A methionine on one of the target's helices, with a phenylalanine one turn away, marked the site where the starting nanobody (VHH) was modelled to sit. The target was a DUF3253 domain-containing protein from a Planctomycetota bacterium, possibly a single domain of it. Every structure and outcome described here was computed, and none was measured.

Target sequence: MEHESASNNDIRDEIFRLLMGMKPGESICPSDVARGFGSKWRQLMTHVREVVTDMARDGAIEVTLRGELIDVEEVDLESIRGPLRIRLAQKPSDSH

Starting nanobody: QVQLVESGGGLVQAGGSLRLSCAASGSIRSIFMMGWYRQAPGKQREVVATSIRGYSPFYADSVKGRFTISRDNDKNTVDLQMNNLKPEDTADYYCRAYVDLPGEERQDYWGQGTQVTVSS

Predicted complex (target, then binder):
């Protein structure tokens, strides 16, 4: 088990590494991100979802479920059952 | 209505330096991301470095410590300072920008590319 092997910055960088190699409308799942940190990636899933939530709040990425955009200000990603997808944000950011 | 124009490519000896520049023209509200990608003959296009609003720059592992991306939001330019160049850096370099336009959804633009050749 890797102890604290991934920081918030490390996870964010991995998200961008994956997404920046893709077309803007293409997506990844949170487990694709966690797998970049080793064979015990399942232990990182909560941390990955937290970073994803923060990045979505910042307007950098969008999270979808079955093609439907998730508003992370109203929905806790940990409460969602189903295949989440992450993509570069396609809507203009309105972060104050 | 946005055009990206790259400049600064050329032929350089290994160990040398080049500075690439990309200018975005048009009616732009803000730039979410500007970055540099490259494609060597027979290979897939790959990310080199990106500047994303609100975040530290991202660099591919192969260029970390040698390349530096910088962005000027007043001029809508992104530059790539490439130091200690190696023959494997030889490629067509492309500028990409993901841009907020007035009254429109965010748009993705690519430049035409500029050739960098590093001779040994």
């Amino acid at each position: 088990m890797e102890h604290e092997s991934a920081s918030n910055n490390d996870i964010r960088d991995e998200i961008f590494r994956l997404l920046m190699g893709m077309k803007p409308g293409e997506s990844i799942c949170p487990s694709d991100v966690a797998r970049g940190f080793g064979s015990k990636w399942r232990q990182l899933m909560t941390h990955v979802r937290e970073v994803v939530t923060d990045m979505a709040r910042d307007g950098a990425i969008e999270v979808t479920l079955r093609g439907e955009l998730i508003d992370v200000e109203e929905v806790d990603l940990e409460s969602i059952r189903g295949p989440l997808r992450i993509r570069l944000a396609q809507k203009p950011s309105d972060s104050h | 209505q946005v055009q990206l124009v790259e400049s600064g490519g050329g032929l350089v000896q290994a160990g040398g330096s080049l500075r690439l520049s990309c200018a975005a023209s048009g009616s732009i509200r803000s730039i979410f991301m500007m970055g540099w990608y490259r494609q060597a003959p027979g290979k897939q296009r790959e990310v080199v470095a990106t500047s994303i609003r609100g975040y530290s720059p991202f660099y591919a592992d192969s260029v970390k410590g040698r390349f530096t991306i910088s962005r000027d939001n007043d001029k809508n330019t992104v530059d790539l300072q490439m130091n200690n160049l190696k023959p494997e850096d030889t490629a067509d370099y492309y500028c990409r920008a993901y841009v907020d336009l007035p009254g429109e959804e965010r748009q993705d633009y690519w430049g035409q590319g500029t050739q960098v050749t590093v001779s040994s």

Residues are numbered sequentially along each chain, not by an antibody scheme. In the starting model, the binder's CDR2 lay against the target helix bearing Arg12, Phe16, Arg17 and Met20, while CDR3 reached target Pro24, Leu88 and Ala89. Each variant was made from the running best and compared with it.

## Variant 1: R96I

Binder Arg96, in CDR3, hydrogen-bonded to the backbone of target Met20 and Met22. With isoleucine in its place, predicted affinity was lower, and the complex could not be modelled with confidence. Backbone carbonyls at the end of a helix suit a long hydrogen-bond donor, a role that isoleucine's side chain cannot fill.

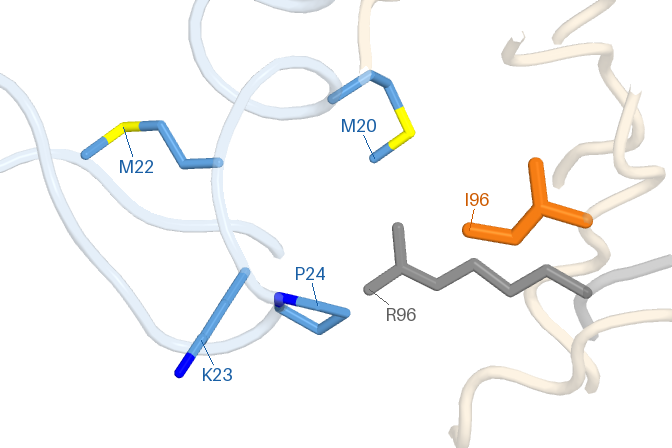
R96I near target Met20, Met22, Lys23 and Pro24, with the old side chain in gray, the new one in orange and target residues in blue. Only one of the repeated predictions is pictured each time, with dashes for its possible hydrogen bonds; a bond that most other predictions lack is treated as absent in the text.

## Variant 2: R53K and Y55R

Both swaps lay in CDR2. Binder Arg53 had no stable contact, whereas Tyr55 packed against target Arg12, Phe16 and Ala60 and hydrogen-bonded to Asp58. Computed binding went down sharply, and no reliable pose emerged. Losing the well-connected tyrosine was the likelier cause, although this variant could not separate the two swaps.

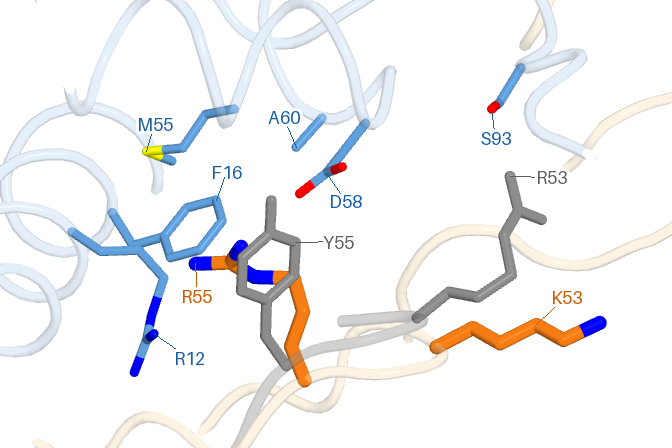
Y55R and R53K laid onto the earlier design's pose, with target Arg12, Phe16, Asp58 and Ala60.

## Variant 3: Y98R

Binder Tyr98, in CDR3, rested against target Pro24 and Leu88. Arginine here was predicted to be strongly deleterious, and the binder's placement became uncertain. These nonpolar neighbours probably suited a flat ring better than a flexible, charged chain.

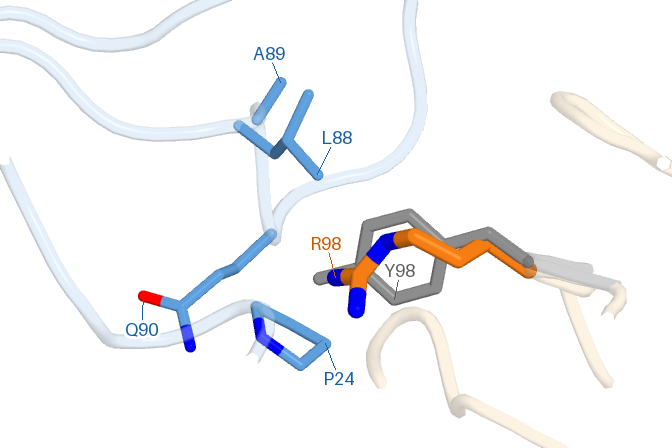
Y98R laid onto the earlier design's pose, with target Pro24, Leu88, Ala89 and Gln90.

## Variant 4: F32L and R53E

Binder Phe32, in CDR1, touched target Ala60, while Arg53, whose charge was reversed here, had no regular partner. The pair was expected to reduce affinity greatly. No dependable complex was obtained, so the smaller side chain, the new negative charge or both could have been responsible.

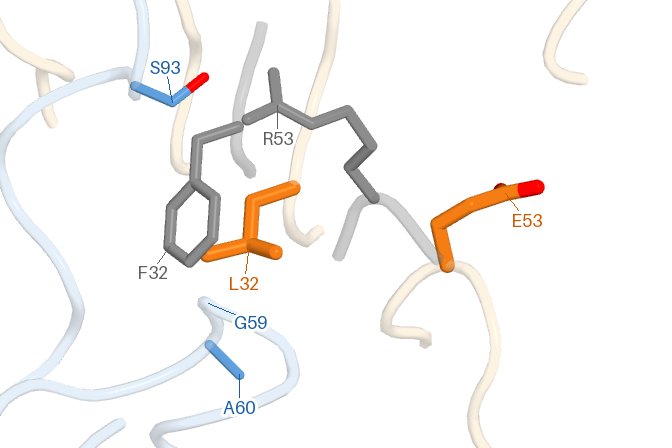
F32L and R53E, with target Gly59, Ala60 and Ser93.

## Variant 5: I52Y and D108E

Binder Ile52, in CDR2, sat on target Phe16 and Met20, and Asp108, in CDR3, lay against target Pro24. Predicted affinity was far lower with both swapped, and the model settled on no clear pose. Tyrosine may have been too bulky for the space against the helix, but the longer acid at 108 could also have contributed.

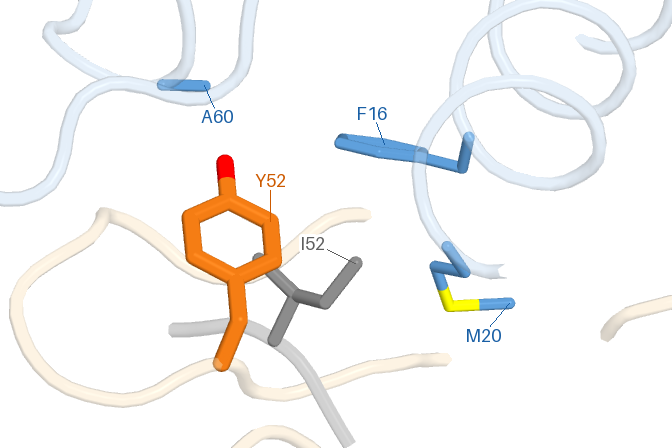
I52Y, with target Phe16, Met20 and Ala60.

## Variant 6: F32L

This variant tested leucine alone in place of binder Phe32, the ring touching target Ala60. Computed binding went down, again without a trustworthy pose. Leucine may have covered the small alanine less well than the ring did. The drop was milder than in variant 4, suggesting that R53E had added a cost there.

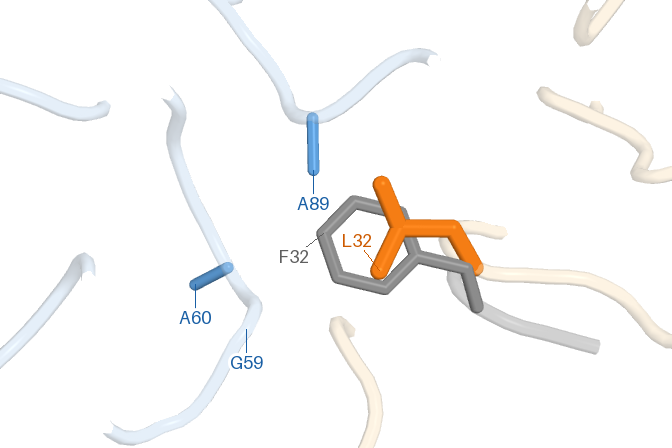
F32L, with target Gly59, Ala60 and Ala89.

## Variant 7: S56P

Binder Ser56, in CDR2, made no lasting contact with the target. Proline was predicted to be beneficial, and S56P entered the running best. The new ring packed against target Arg12, probably using the nonpolar stretch of that side chain. Proline may also have stiffened the loop next to binder Tyr55.

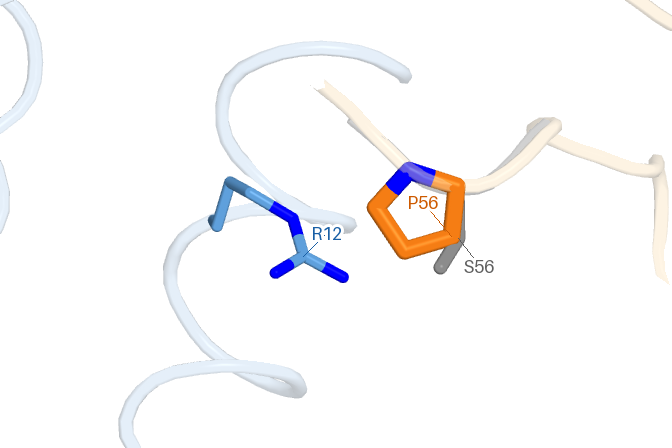
S56P, with target Arg12.

## Variant 8: Y98R and E105G

These CDR3 swaps replaced binder Tyr98, which lay on target Pro24 and Leu88, and Glu105, which only grazed target Gln90 and Lys91. Predicted affinity was much lower, and the pose was unreliable. Y98R had done the same alone, so it probably sufficed to explain the loss, leaving the effect of E105G unknown.

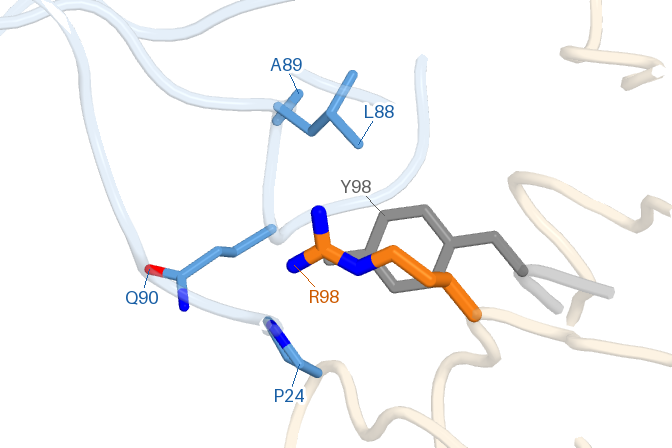
Y98R, with target Pro24, Leu88, Ala89 and Gln90.

## Variant 9: F58L

Binder Phe58, on the CDR2 side, leaned on target Arg17. Leucine was expected to enhance affinity substantially, and F58L was carried forward. It kept the Arg17 contact and also reached target Asp13 and Phe16. The smaller, branched side chain apparently fitted between the helical turns better than a rigid ring.

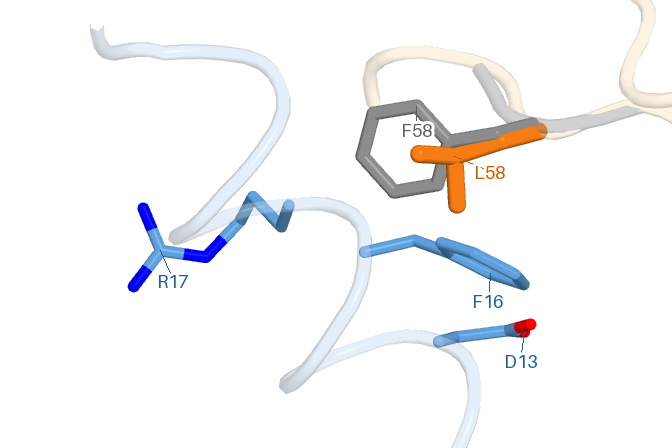
F58L, with target Asp13, Phe16 and Arg17.

## Variant 10: R96A and E105R

Binder Arg96 still hydrogen-bonded to the backbone of target Met20 and Met22, and Glu105 now packed against target Gln90. Together, the swaps were predicted to be deleterious. Ala96 had no stable contact, and Arg105 merely brushed Gln90 and Lys91. Binder Met33 gained contacts with target Phe16 and Leu88, and Val47 with Met20, but these evidently did not compensate. The lost hydrogen bonds were a plausible cause, as with R96I, though E105R may have shared the blame.

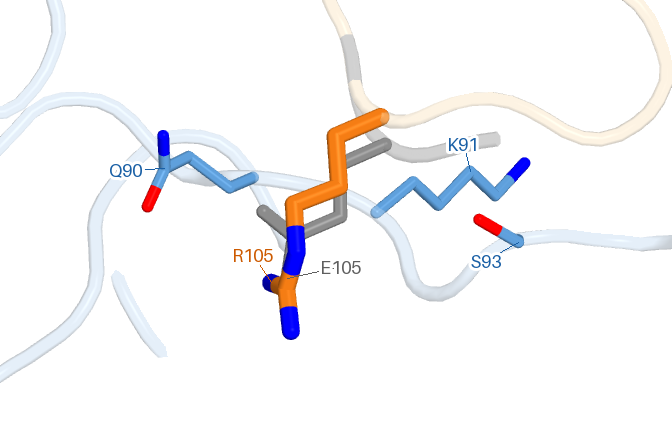
E105R, with target Gln90, Lys91 and Ser93.

## Variant 11: M33F and E104G

Binder Met33, in CDR1, packed against target Met20, while Glu104, in CDR3, had no steady partner. Computed binding went up, and both swaps joined the running best. Phe33 spanned target Met20 and Leu88, Gly104 lightly touched Lys91 and Pro92, and binder Thr50 gained a contact with Met20. The ring may have filled a nonpolar gap, and glycine may have eased the loop's approach, but neither swap was tested alone.

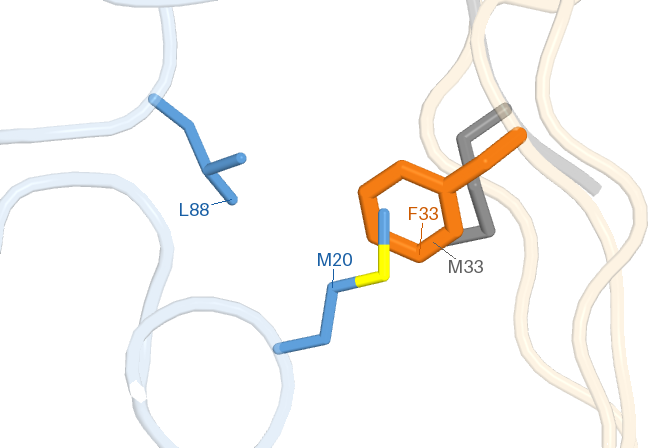
M33F, with target Met20 and Leu88.

## Variant 12: D100P and R106Q

In CDR3, binder Asp100 touched target Pro92. Arg106 packed along target Gln90, Lys91 and Pro92, hydrogen-bonded to the Ala89 backbone and formed a main-chain hydrogen bond with Gln90. This pair was expected to reduce affinity markedly. Pro100 contacted Lys91 and Pro92, while Gln106 packed against Pro24 and Gln90 and kept the Ala89 bond. The main-chain bond to Gln90 disappeared, suggesting that one or both swaps had shifted the loop.

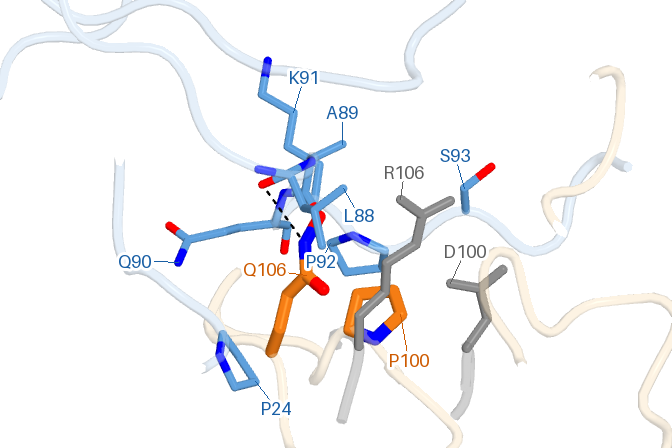
R106Q and D100P, with target Pro24 and the stretch from Leu88 to Ser93.

## Variant 13: R29Y

Binder Arg29, in CDR1, made only glancing contact with target Pro92. Tyrosine was predicted to be neutral, and the running best stayed as it was. Tyr29 found no consistent partner, as might be expected at the rim of the interface.

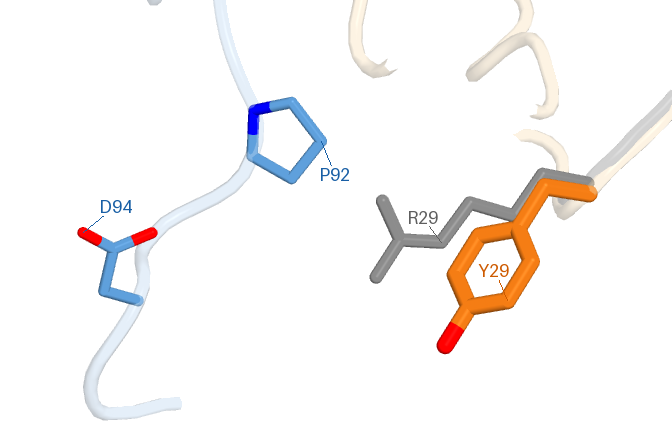
R29Y, with target Pro92 and Asp94.

## Variant 14: Y55R

Binder Tyr55, swapped alone this time, packed against target Arg12, Phe16, Asp58 and Ala60 and hydrogen-bonded to Asp58. With arginine, computed binding went down steeply, and no convincing pose remained. Although arginine could in principle pair with Asp58, it probably replaced the ring's packing poorly and brought positive charge close to Arg12. This swap could therefore have accounted for variant 2.

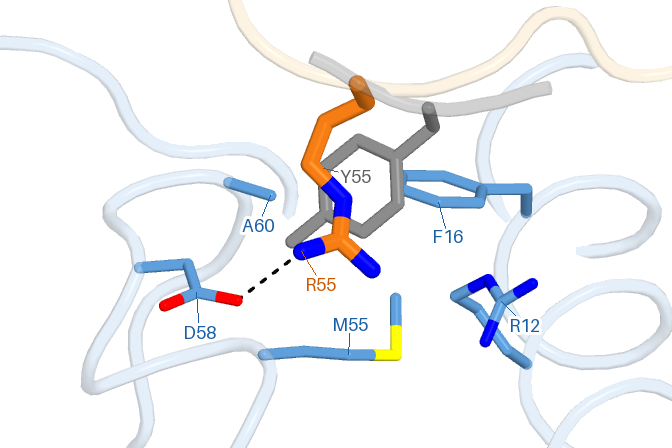
Y55R, with target Arg12, Phe16, Asp58 and Ala60.

## Variant 15: I52L

Binder Ile52, lying on target Phe16 and Met20, was exchanged for its isomer. Predicted affinity was lower. Leu52 touched the same residues, but binder Phe33 and Tyr98 both lost target Leu88, and Tyr98 lost a hydrogen bond it had acquired to the Ala89 backbone. The different branching may have tilted the binder, disturbing contacts some distance away.

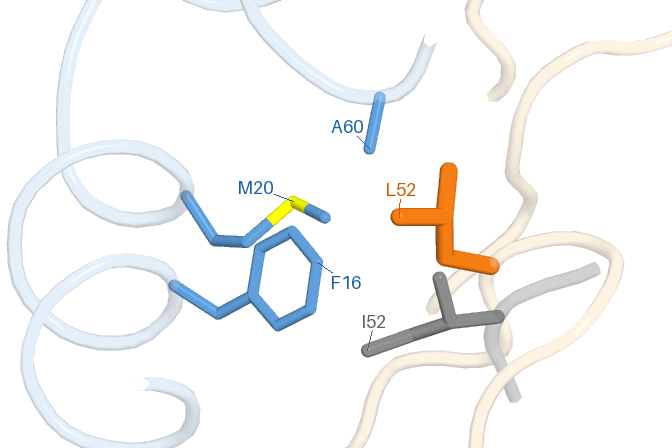
I52L, with target Phe16, Met20 and Ala60.

## Variant 16: R106N

Binder Arg106 ran along target Gln90 to Pro92, hydrogen-bonding to the backbone of Ala89 and Gln90. Asparagine left computed binding about the same and was not adopted. Asn106 retained those bonds and the Gln90 packing but no longer reached Lys91 or Pro92. Since variant 12 had lost the Gln90 bond, backbone pairing seemed to matter more here than charge or length.

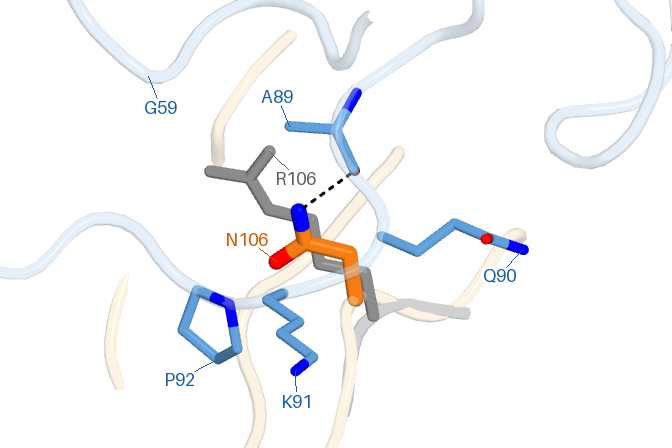
R106N, with target Ala89, Gln90, Lys91 and Pro92.

## Variant 17: R29S and G104R

Binder Arg29 skimmed target Pro92, and Gly104 skimmed Lys91 and Pro92. The combination was predicted to be highly deleterious. Neither new residue held a contact, and binder Pro56 lost target Arg12, although Arg106 gained packing against Ala89. These changes did not readily explain so large a drop. Because position 29 had tolerated tyrosine, suspicion fell on G104R, which removed a flexible glycine and added positive charge near Lys91, but it was not isolated.

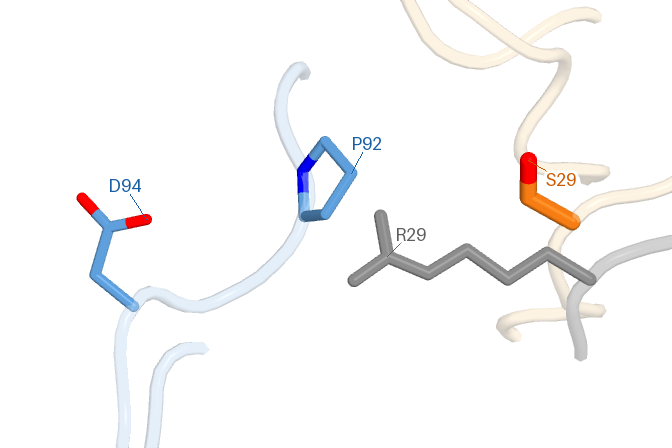
R29S, with target Pro92 and Asp94.

## The resulting design

The best design overall was variant 11, carrying M33F, S56P, F58L and E104G. Its predicted affinity was far higher than that of the starting nanobody, and its interface was modelled with confidence.

Final nanobody: QVQLVESGGGLVQAGGSLRLSCAASGSIRSIFFMGWYRQAPGKQREVVATSIRGYPPLYADSVKGRFTISRDNDKNTVDLQMNNLKPEDTADYYCRAYVDLPGGERQDYWGQGTQVTVSS

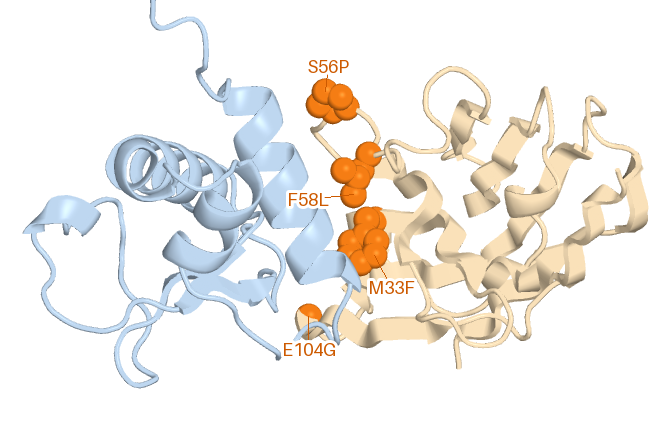
The whole final complex, with the target in pale blue, the binder in pale orange and side chains that differ from the start as orange spheres.

## What the predictions favored

The predictions favored close nonpolar packing around target Phe16 and Met20. Binder Phe33, Tyr37, Val47, Thr50 and Ile52 surrounded Met20, with isoleucine preferred even to leucine at 52. Further along the helix, leucine at 58 fitted against target Asp13 and Phe16, and proline at 56 against Arg12. Aromatic rings were preferred at binder 32, on target Ala60; at 55, where tyrosine also hydrogen-bonded to Asp58; and at 98, on Pro24 and Leu88.

The polar contacts went mainly to the target's backbone. A long donor such as arginine at binder 96 served Met20 and Met22, while either arginine or asparagine at 106 preserved the bonds to Ala89 and Gln90. Position 29 appeared more permissive.

The models argued against arginine at binder 55 or 98, leucine at 32 or 52, and removal of the donor at 96. Tyrosine at 52, glutamate at 53, proline at 100 and arginine at 104 were also suspect, though each was seen only alongside another swap.